The starting design is a nanobody directed at a bacterial DUF3892 domain-containing protein.

Target: MADRPVRQTGKDRDGDITSLADEGQRWSPIPKWRAIQDIENGSHTYYVPWLSGRTEIRVITTATGAKHLRTDRDATTRNNLEDLPNP

Starting nanobody: QVQLQESGGGLVQAGGSLRLSCAASGNTSSIWEMGWYRQAPGKEREFVAGIVEKLTMYADSVKGRFTISRDNAKNTVYLQMNSLKPEDTAVYYCAALLKTSTEIYWGQGTQVTVSS

Backbone model:
């Protein structure tokens, strides 16, 4: 199980996350569906290495069953993954 | 290699304002986050504020009083410190994380002293 730093995110035209990335990493980029699979089966962990301290990337399932990636900073504010730079 | 140079520290009365600057040089395209820590005498360094593109983050103790901003053309970040209190007295350090490392790079520090 590898612990993967994430400093970039791919987004679609609506701004929704499509991939996780980190410049120079062999695994990077990785599509969202694969990152979700990795997290849920315990194969890899993903995190953001902020100056303030790392935050874990987690899978959130909506009421309709759709799955999304979020940081674990809090559930009441904007998902900070959307604000990371593009690859 | 990046180099960080702080400026703007000084002595200010409680309730006053001060603006710190940190200019980055060298391989500035490798920087992913810039920000500020501070260290008061006898205490550990603590996070103050950080910025990645337009995403800003603040320690709870400074929210609403301090504002971090960035001038991309100058590779410079600023910390606008308003409503200063004596407990804000510390050496303020510019800090950076690179895109390819989790090690924090530090500036030399600038003293901020807030008098009653």
């Amino acid at each position: 199980m590898a612990d993967r730093p994430v400093r970039q995110t791919g987004k679609d035209r609506d701004g929704d996350i499509t991939s996780l990335a980190d410049e120079g990493q062999r695994w990077s980029p990785i599509p969202k569906w694969r990152a979700i699979q990795d997290i849920e089966n315990g194969s890899h962990t993903y995190y953001v290495p902020w100056l303030s301290g790392r935050t874990e990337i987690r899978v959130i399932t909506t009421a309709t069953g759709a799955k999304h990636l979020r940081t674990d900073r809090d559930a009441t504010t904007r998902n900070n993954l959307e604000d990371l730079p593009n690859p | 290699q990046v180099q960080l140079q702080e400026s703007g520290g000084g002595l200010v009365q409680a309730g006053g304002s001060l603006r710190l600057s940190c200019a980055a040089s060298g391989n500035t395209s490798s920087i992913w986050e810039m920000g500020w820590y501070r260290q008061a005498p006898g205490k550990e360094r603590e996070f103050v504020a950080g910025i990645v593109e337009k995403l800003t983050m603040y320690a709870d103790s400074v929210k609403g009083r301090f504002t971090i901003s960035r001038d991309n053309a100058k590779n410079t970040v600023y910390l606008q410190m308003n409503s200063l209190k004596p407990e804000d007295t510390a050496v303020y350090y510019c800090a950076a994380l690179l895109k390819t490392s989790t090690e924090i790079y530090w500036g030399q520090g600038t003293q901020v002293t807030v008098s009653s």

Residues are numbered sequentially along each chain, not by an antibody scheme. The nanobody sits over target Trp50 and Leu51, surrounding Leu51 with Glu33, Tyr37, Phe47, Ala95, Leu97 and Ile104. Its CDR2 reaches target Asp83 and Pro85, while its CDR3 backbone hydrogen-bonds to target Arg7. All structures and binding changes described here are computed, not measured in experiments.

The first candidate carries S101G, at a CDR3 serine whose backbone bonds to target Arg7. It comes out ahead in the prediction and becomes the parent, the design on which further replacements are made. Gly101 keeps the bond, and binder Trp32 trades target Leu84 and Pro85 for a hydrogen bond to the Arg7 backbone. Glycine may let the loop turn more easily.

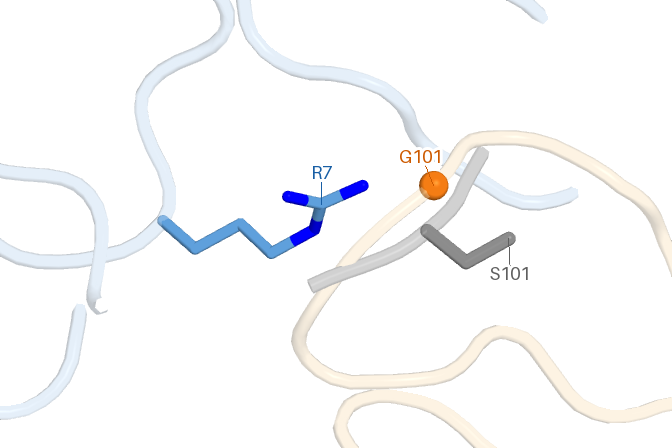
S101G beside target Arg7, with the old side chain gray, the new one orange and target residues blue. Throughout, dashed lines are the polar contacts of just the one model drawn; the text counts only contacts that most of the models share.

L55V and A95F come together, altering a CDR2 leucine against target Trp50, Asn80 and Asp83 and a CDR3 alanine against target Leu51. The pair is predicted to impair binding and is dropped. Val55 loses Asp83, Phe95 stays on Leu51, and binder Trp32 leaves target Trp50. Crowding by the new ring is plausible, but either replacement could be responsible.

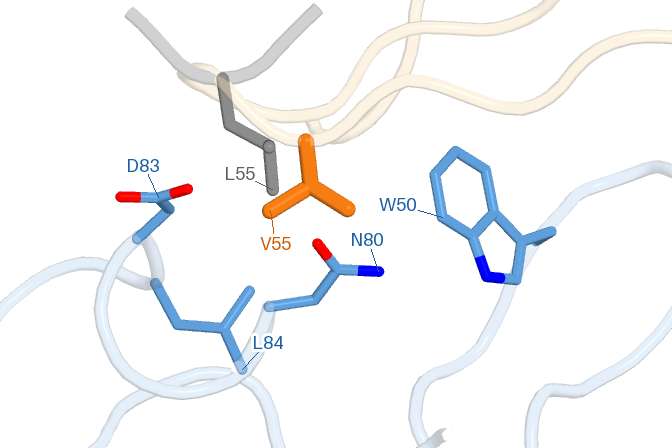
L55V with target Trp50, Asn80, Asp83 and Leu84.

W32F changes the CDR1 tryptophan that bonds to the target Arg7 backbone and lies against Arg7, Val48, Pro49 and Trp50. It is expected to enhance affinity and is kept. Phe32 gives up the hydrogen bond and rests on target Arg7, Trp50 and Leu84, while binder Thr100 gains target Glu23. The smaller ring probably fits this site more comfortably.

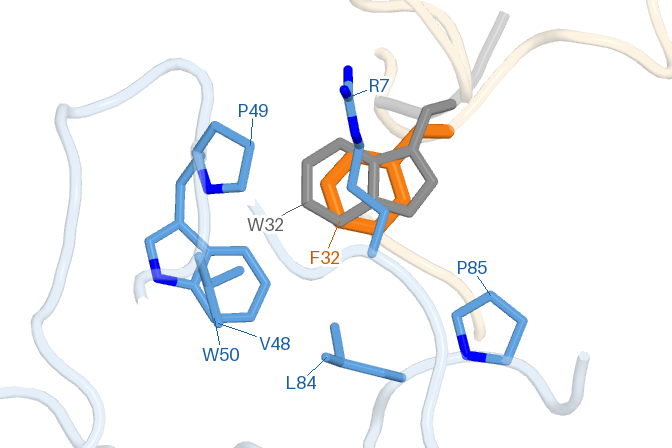
W32F among target Arg7, Trp50, Leu84 and their neighbors.

F32Y adds a hydroxyl to that ring between target Arg7, Trp50 and Leu84. The prediction is essentially unchanged, so Phe32 stays. The tyrosine bonds to the target Pro49 backbone but loses Trp50, which may be an even trade.

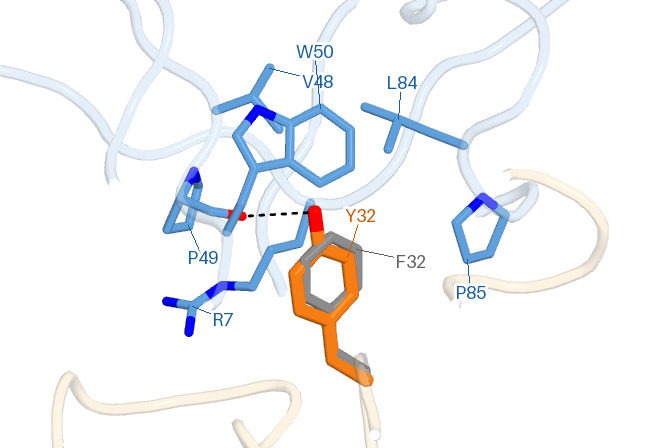
F32Y near target Arg7, Pro49, Trp50 and Leu84.

In CDR3, L97I reshapes a leucine touching target Trp50 and Leu51. Predicted binding holds level, and the parent stands. Ile97 touches only Leu51, suggesting that the Trp50 contact matters little here.

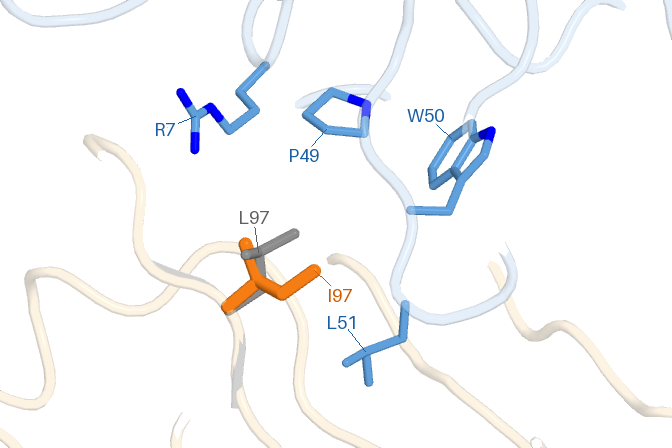
L97I beside target Trp50 and Leu51.

The next candidate combines L55A, at the leucine on target Trp50, Asn80 and Asp83, with K99R, at a CDR3 lysine whose backbone bonds to target Arg7. They are predicted to boost binding, and both are carried forward. Arg99 keeps the bond and adds a salt bridge to target Glu23, while Ala55 touches only Asp83. Binder Glu33 and Met57 leave Trp50, the former pairing with target Arg73 and the latter meeting target Asp74. The new charge pairs probably help, though the credit cannot be divided between the replacements.

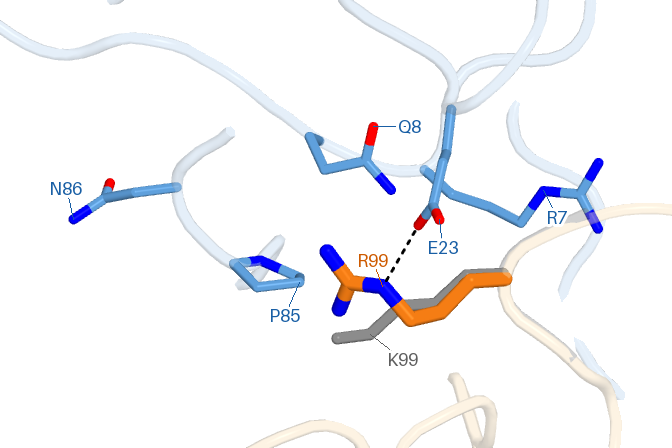
K99R with target Arg7 and Glu23.

E53R reverses the charge of a CDR2 glutamate on target Pro85, and L97Y enlarges the leucine on target Trp50 and Leu51. This candidate falls behind in the prediction and is set aside. Arg53 bonds to the backbone of target Glu82 and Leu84 but approaches the positive Lys11, and Tyr97 adds target Pro49. Charge repulsion or the ring's bulk could outweigh the added contacts.

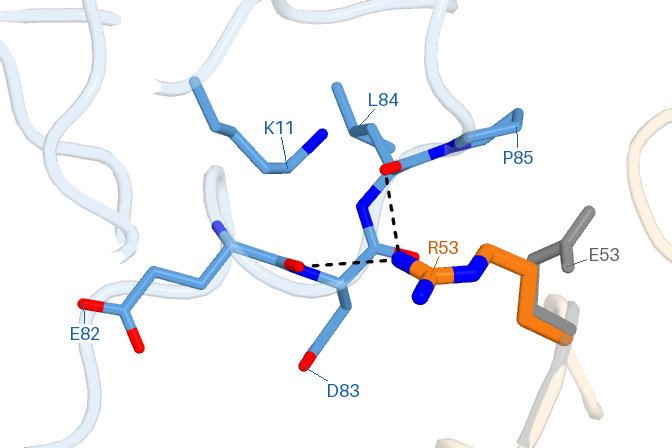
E53R near target Lys11, Glu82, Leu84 and Pro85.

E53L puts a hydrophobic residue in place of the same glutamate on target Pro85. Expected affinity is about the same, and Glu53 remains. The leucine also rests on Pro85, so the negative charge appears dispensable.

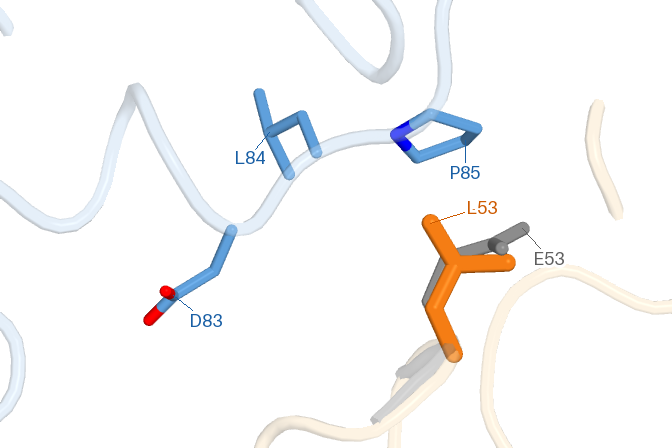
E53L beside target Pro85.

E33G removes the CDR1 side chain that lies against target Leu51, bonds to its backbone and pairs with Arg73. It comes with M57I, at the CDR2 methionine on target Arg73 and Asp74. The result is a large predicted loss, and neither is kept. Gly33 hardly reaches Leu51, Ile57 shifts to target Trp50, and binder Phe32 and Ala95 lose Trp50 and Leu51, respectively. Losing the glutamate's polar anchors is a likely cause, although Ile57 may contribute.

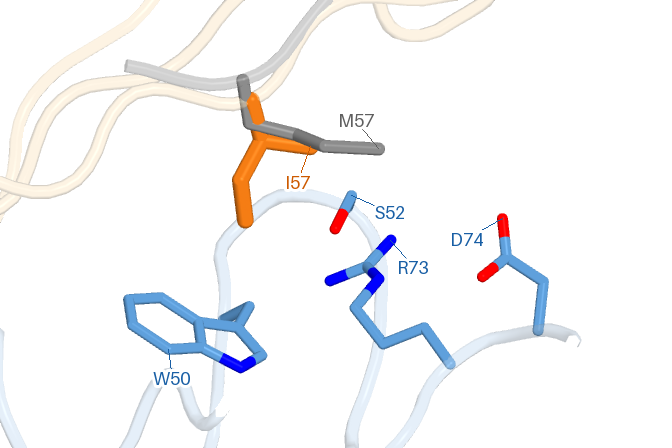
M57I with target Trp50, Arg73 and Asp74.

R99A and G101N alter CDR3 residues whose backbones bond to target Arg7, with Arg99 also bridging to target Glu23. Together they are expected to reduce affinity, so the parent stands. The backbone bonds survive, but the salt bridge disappears and binder Thr100 leaves Glu23. The cost could come from that lost attachment, from a stiffer loop without glycine, or from both.

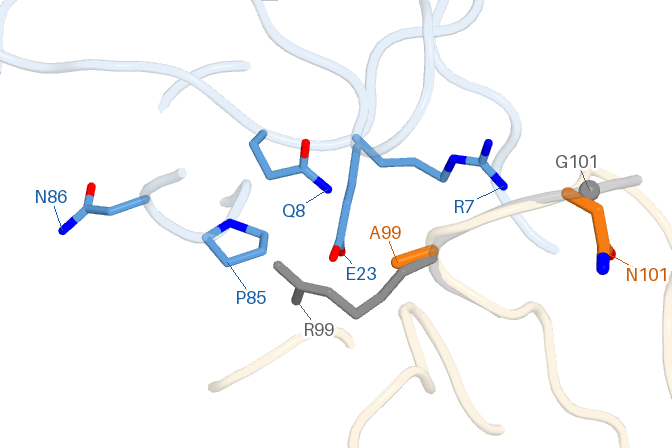
R99A and G101N near target Arg7 and Glu23.

A55R lengthens the alanine touching target Asp83. It is predicted to diminish binding sharply and is discarded. Arg55 lies against target Asp83 and Arg78, while binder Glu33 loses its salt bridge and Met57 abandons target Arg73 and Asp74. Both return to Trp50, as when position 55 held leucine, so a large side chain here seems to keep them from the Arg73 patch.

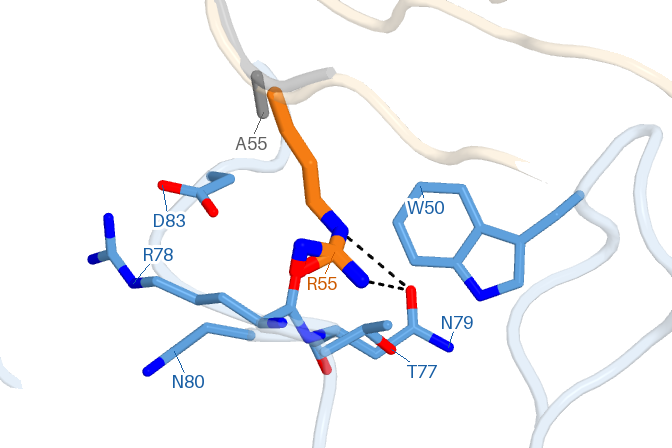
A55R with target Trp50, Arg78 and Asp83.

F32W restores tryptophan where phenylalanine now touches target Arg7, Trp50, Leu84 and Pro85. The candidate comes out behind in the prediction, and Phe32 stays. Trp32 keeps all those neighbors and adds target Val48, Pro49 and a bond to the Arg7 backbone. The contacts do not explain the loss, though the larger ring may again fit less easily.

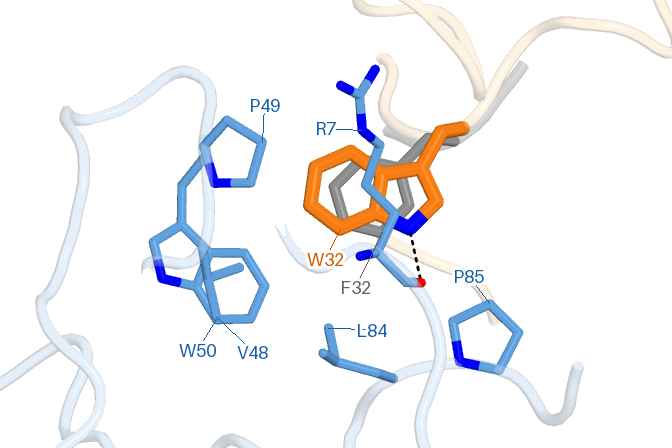
F32W among target Arg7, Val48, Pro49, Trp50, Leu84 and Pro85.

M57F brings an aromatic ring to the position against target Arg73 and Asp74. It yields a predicted gain and becomes the parent. Phe57 holds both residues while also reaching target Trp50 and Asp83. Its broad face apparently spans surfaces that methionine touches only in alternative arrangements.

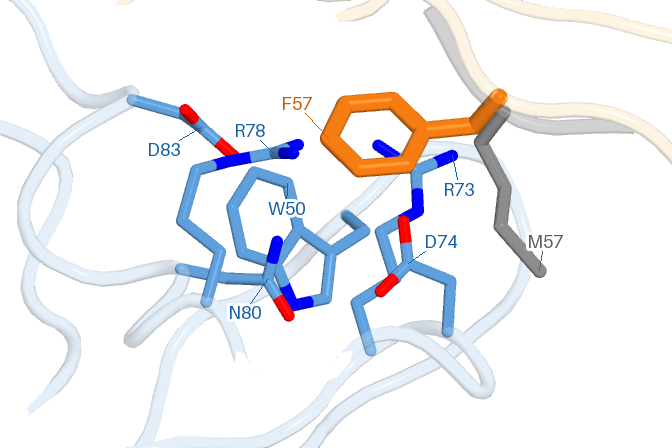
M57F with target Trp50, Arg73, Asp74 and Asp83.

F32L makes the side chain on target Arg7, Trp50, Leu84 and Pro85 aliphatic. This is predicted to impair binding and is not kept. Leu32 retains only Arg7 and Pro85, and is probably too small to fill the site.

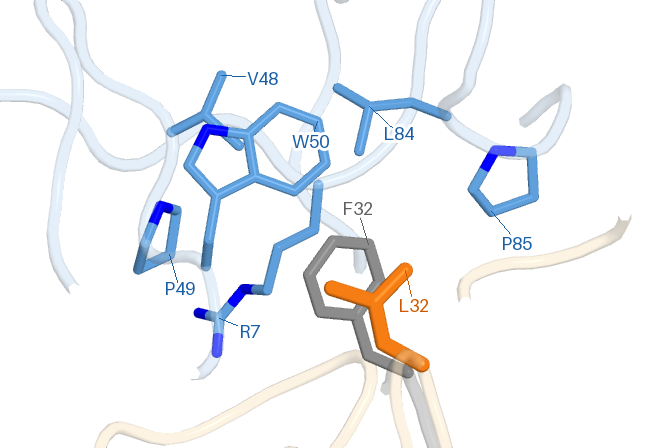
F32L near target Arg7, Trp50, Leu84 and Pro85.

E53N swaps the glutamate on target Pro85 for a shorter, neutral amide. The prediction shows no clear change, leaving the parent in place. Asn53 keeps Pro85 and bonds to the target Asp83 backbone, perhaps merely replacing a bond to water.

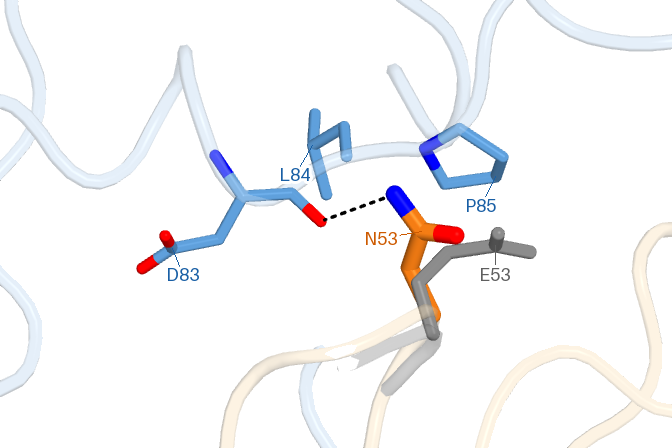
E53N beside target Asp83 and Pro85.

E33F replaces the glutamate tied to target Leu51 and Arg73, and A95S makes the alanine against Leu51 polar. The candidate lands far behind in the prediction and is dropped. The nanobody shifts: Phe33 lies on target Trp50, Ser95 has no stable contact, and binder Tyr37 moves its hydrogen bond from Leu51 to Trp50. Both replacements plausibly loosen the hold on Leu51, and their effects cannot be separated.

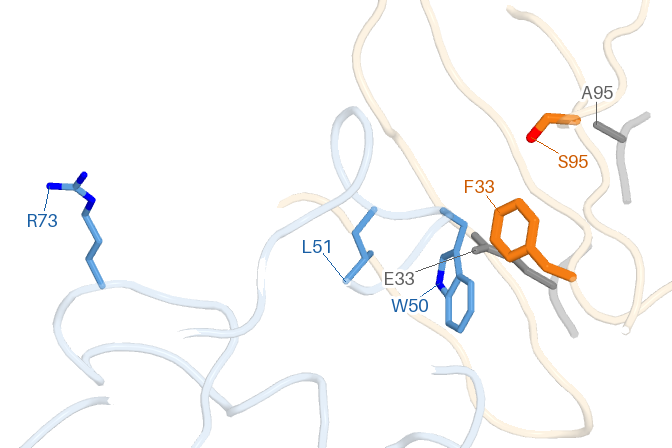
E33F and A95S with target Trp50, Leu51 and Arg73.

T100I changes the CDR3 threonine resting on target Glu23. Predicted binding is about level, so Thr100 is retained. Isoleucine makes the same contact, suggesting that the hydroxyl is unimportant.

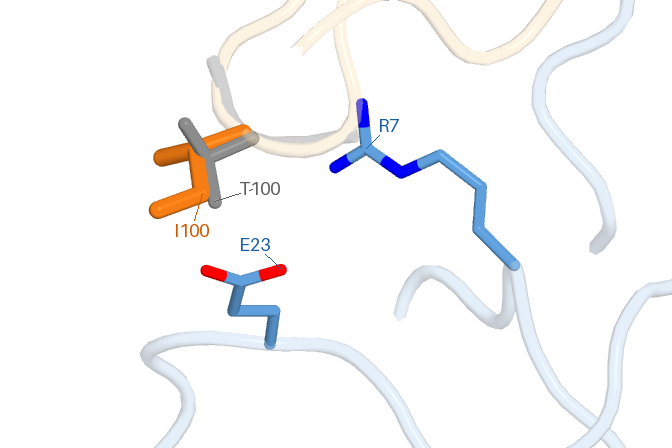
T100I near target Arg7 and Glu23.

The best design overall carries W32F, L55A, M57F, K99R and S101G. It comes out far ahead of the start in the prediction, with a confidently modelled interface.

Final nanobody: QVQLQESGGGLVQAGGSLRLSCAASGNTSSIFEMGWYRQAPGKEREFVAGIVEKATFYADSVKGRFTISRDNAKNTVYLQMNSLKPEDTAVYYCAALLRTGTEIYWGQGTQVTVSS

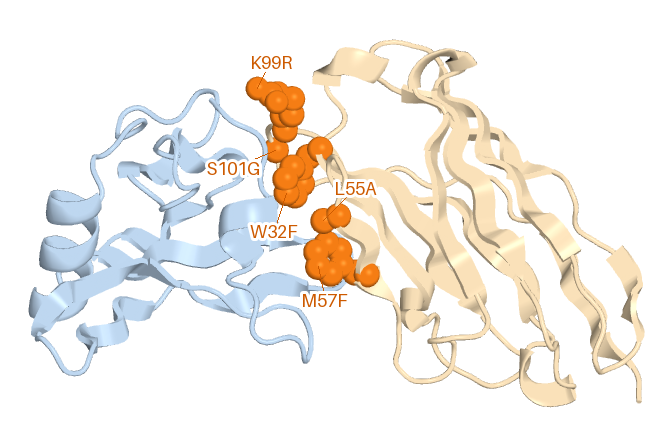
The whole final complex, with the target pale blue, the binder pale orange and side chains that differ from the start as orange spheres.

The predictions favor a binder that encloses target Leu51 with hydrophobic side chains and bonds to its backbone through Glu33 and Tyr37. Glu33 also pairs with target Arg73, and both candidates lacking it suffer large predicted losses, though each has a second replacement. Around target Trp50, the preference is for a single aromatic ring at binder position 32, phenylalanine or tyrosine, and for phenylalanine at 57. In CDR3, the favored arrangement keeps the backbone bonds to target Arg7, with glycine at 101 and arginine at 99 facing target Glu23. Small residues at binder positions 55 and 95 also appear suitable, although most of that evidence comes from paired replacements.

Binder position 53 tolerates leucine or asparagine, and 97 and 100 accept isoleucine, all without predicted gain. The predictions argue against tryptophan or leucine at 32 and arginine at 55, and less certainly against a positive charge near target Lys11 or larger rings at 95 and 97. Extra contacts or hydrogen bonds alone do not reliably improve predicted binding to this target.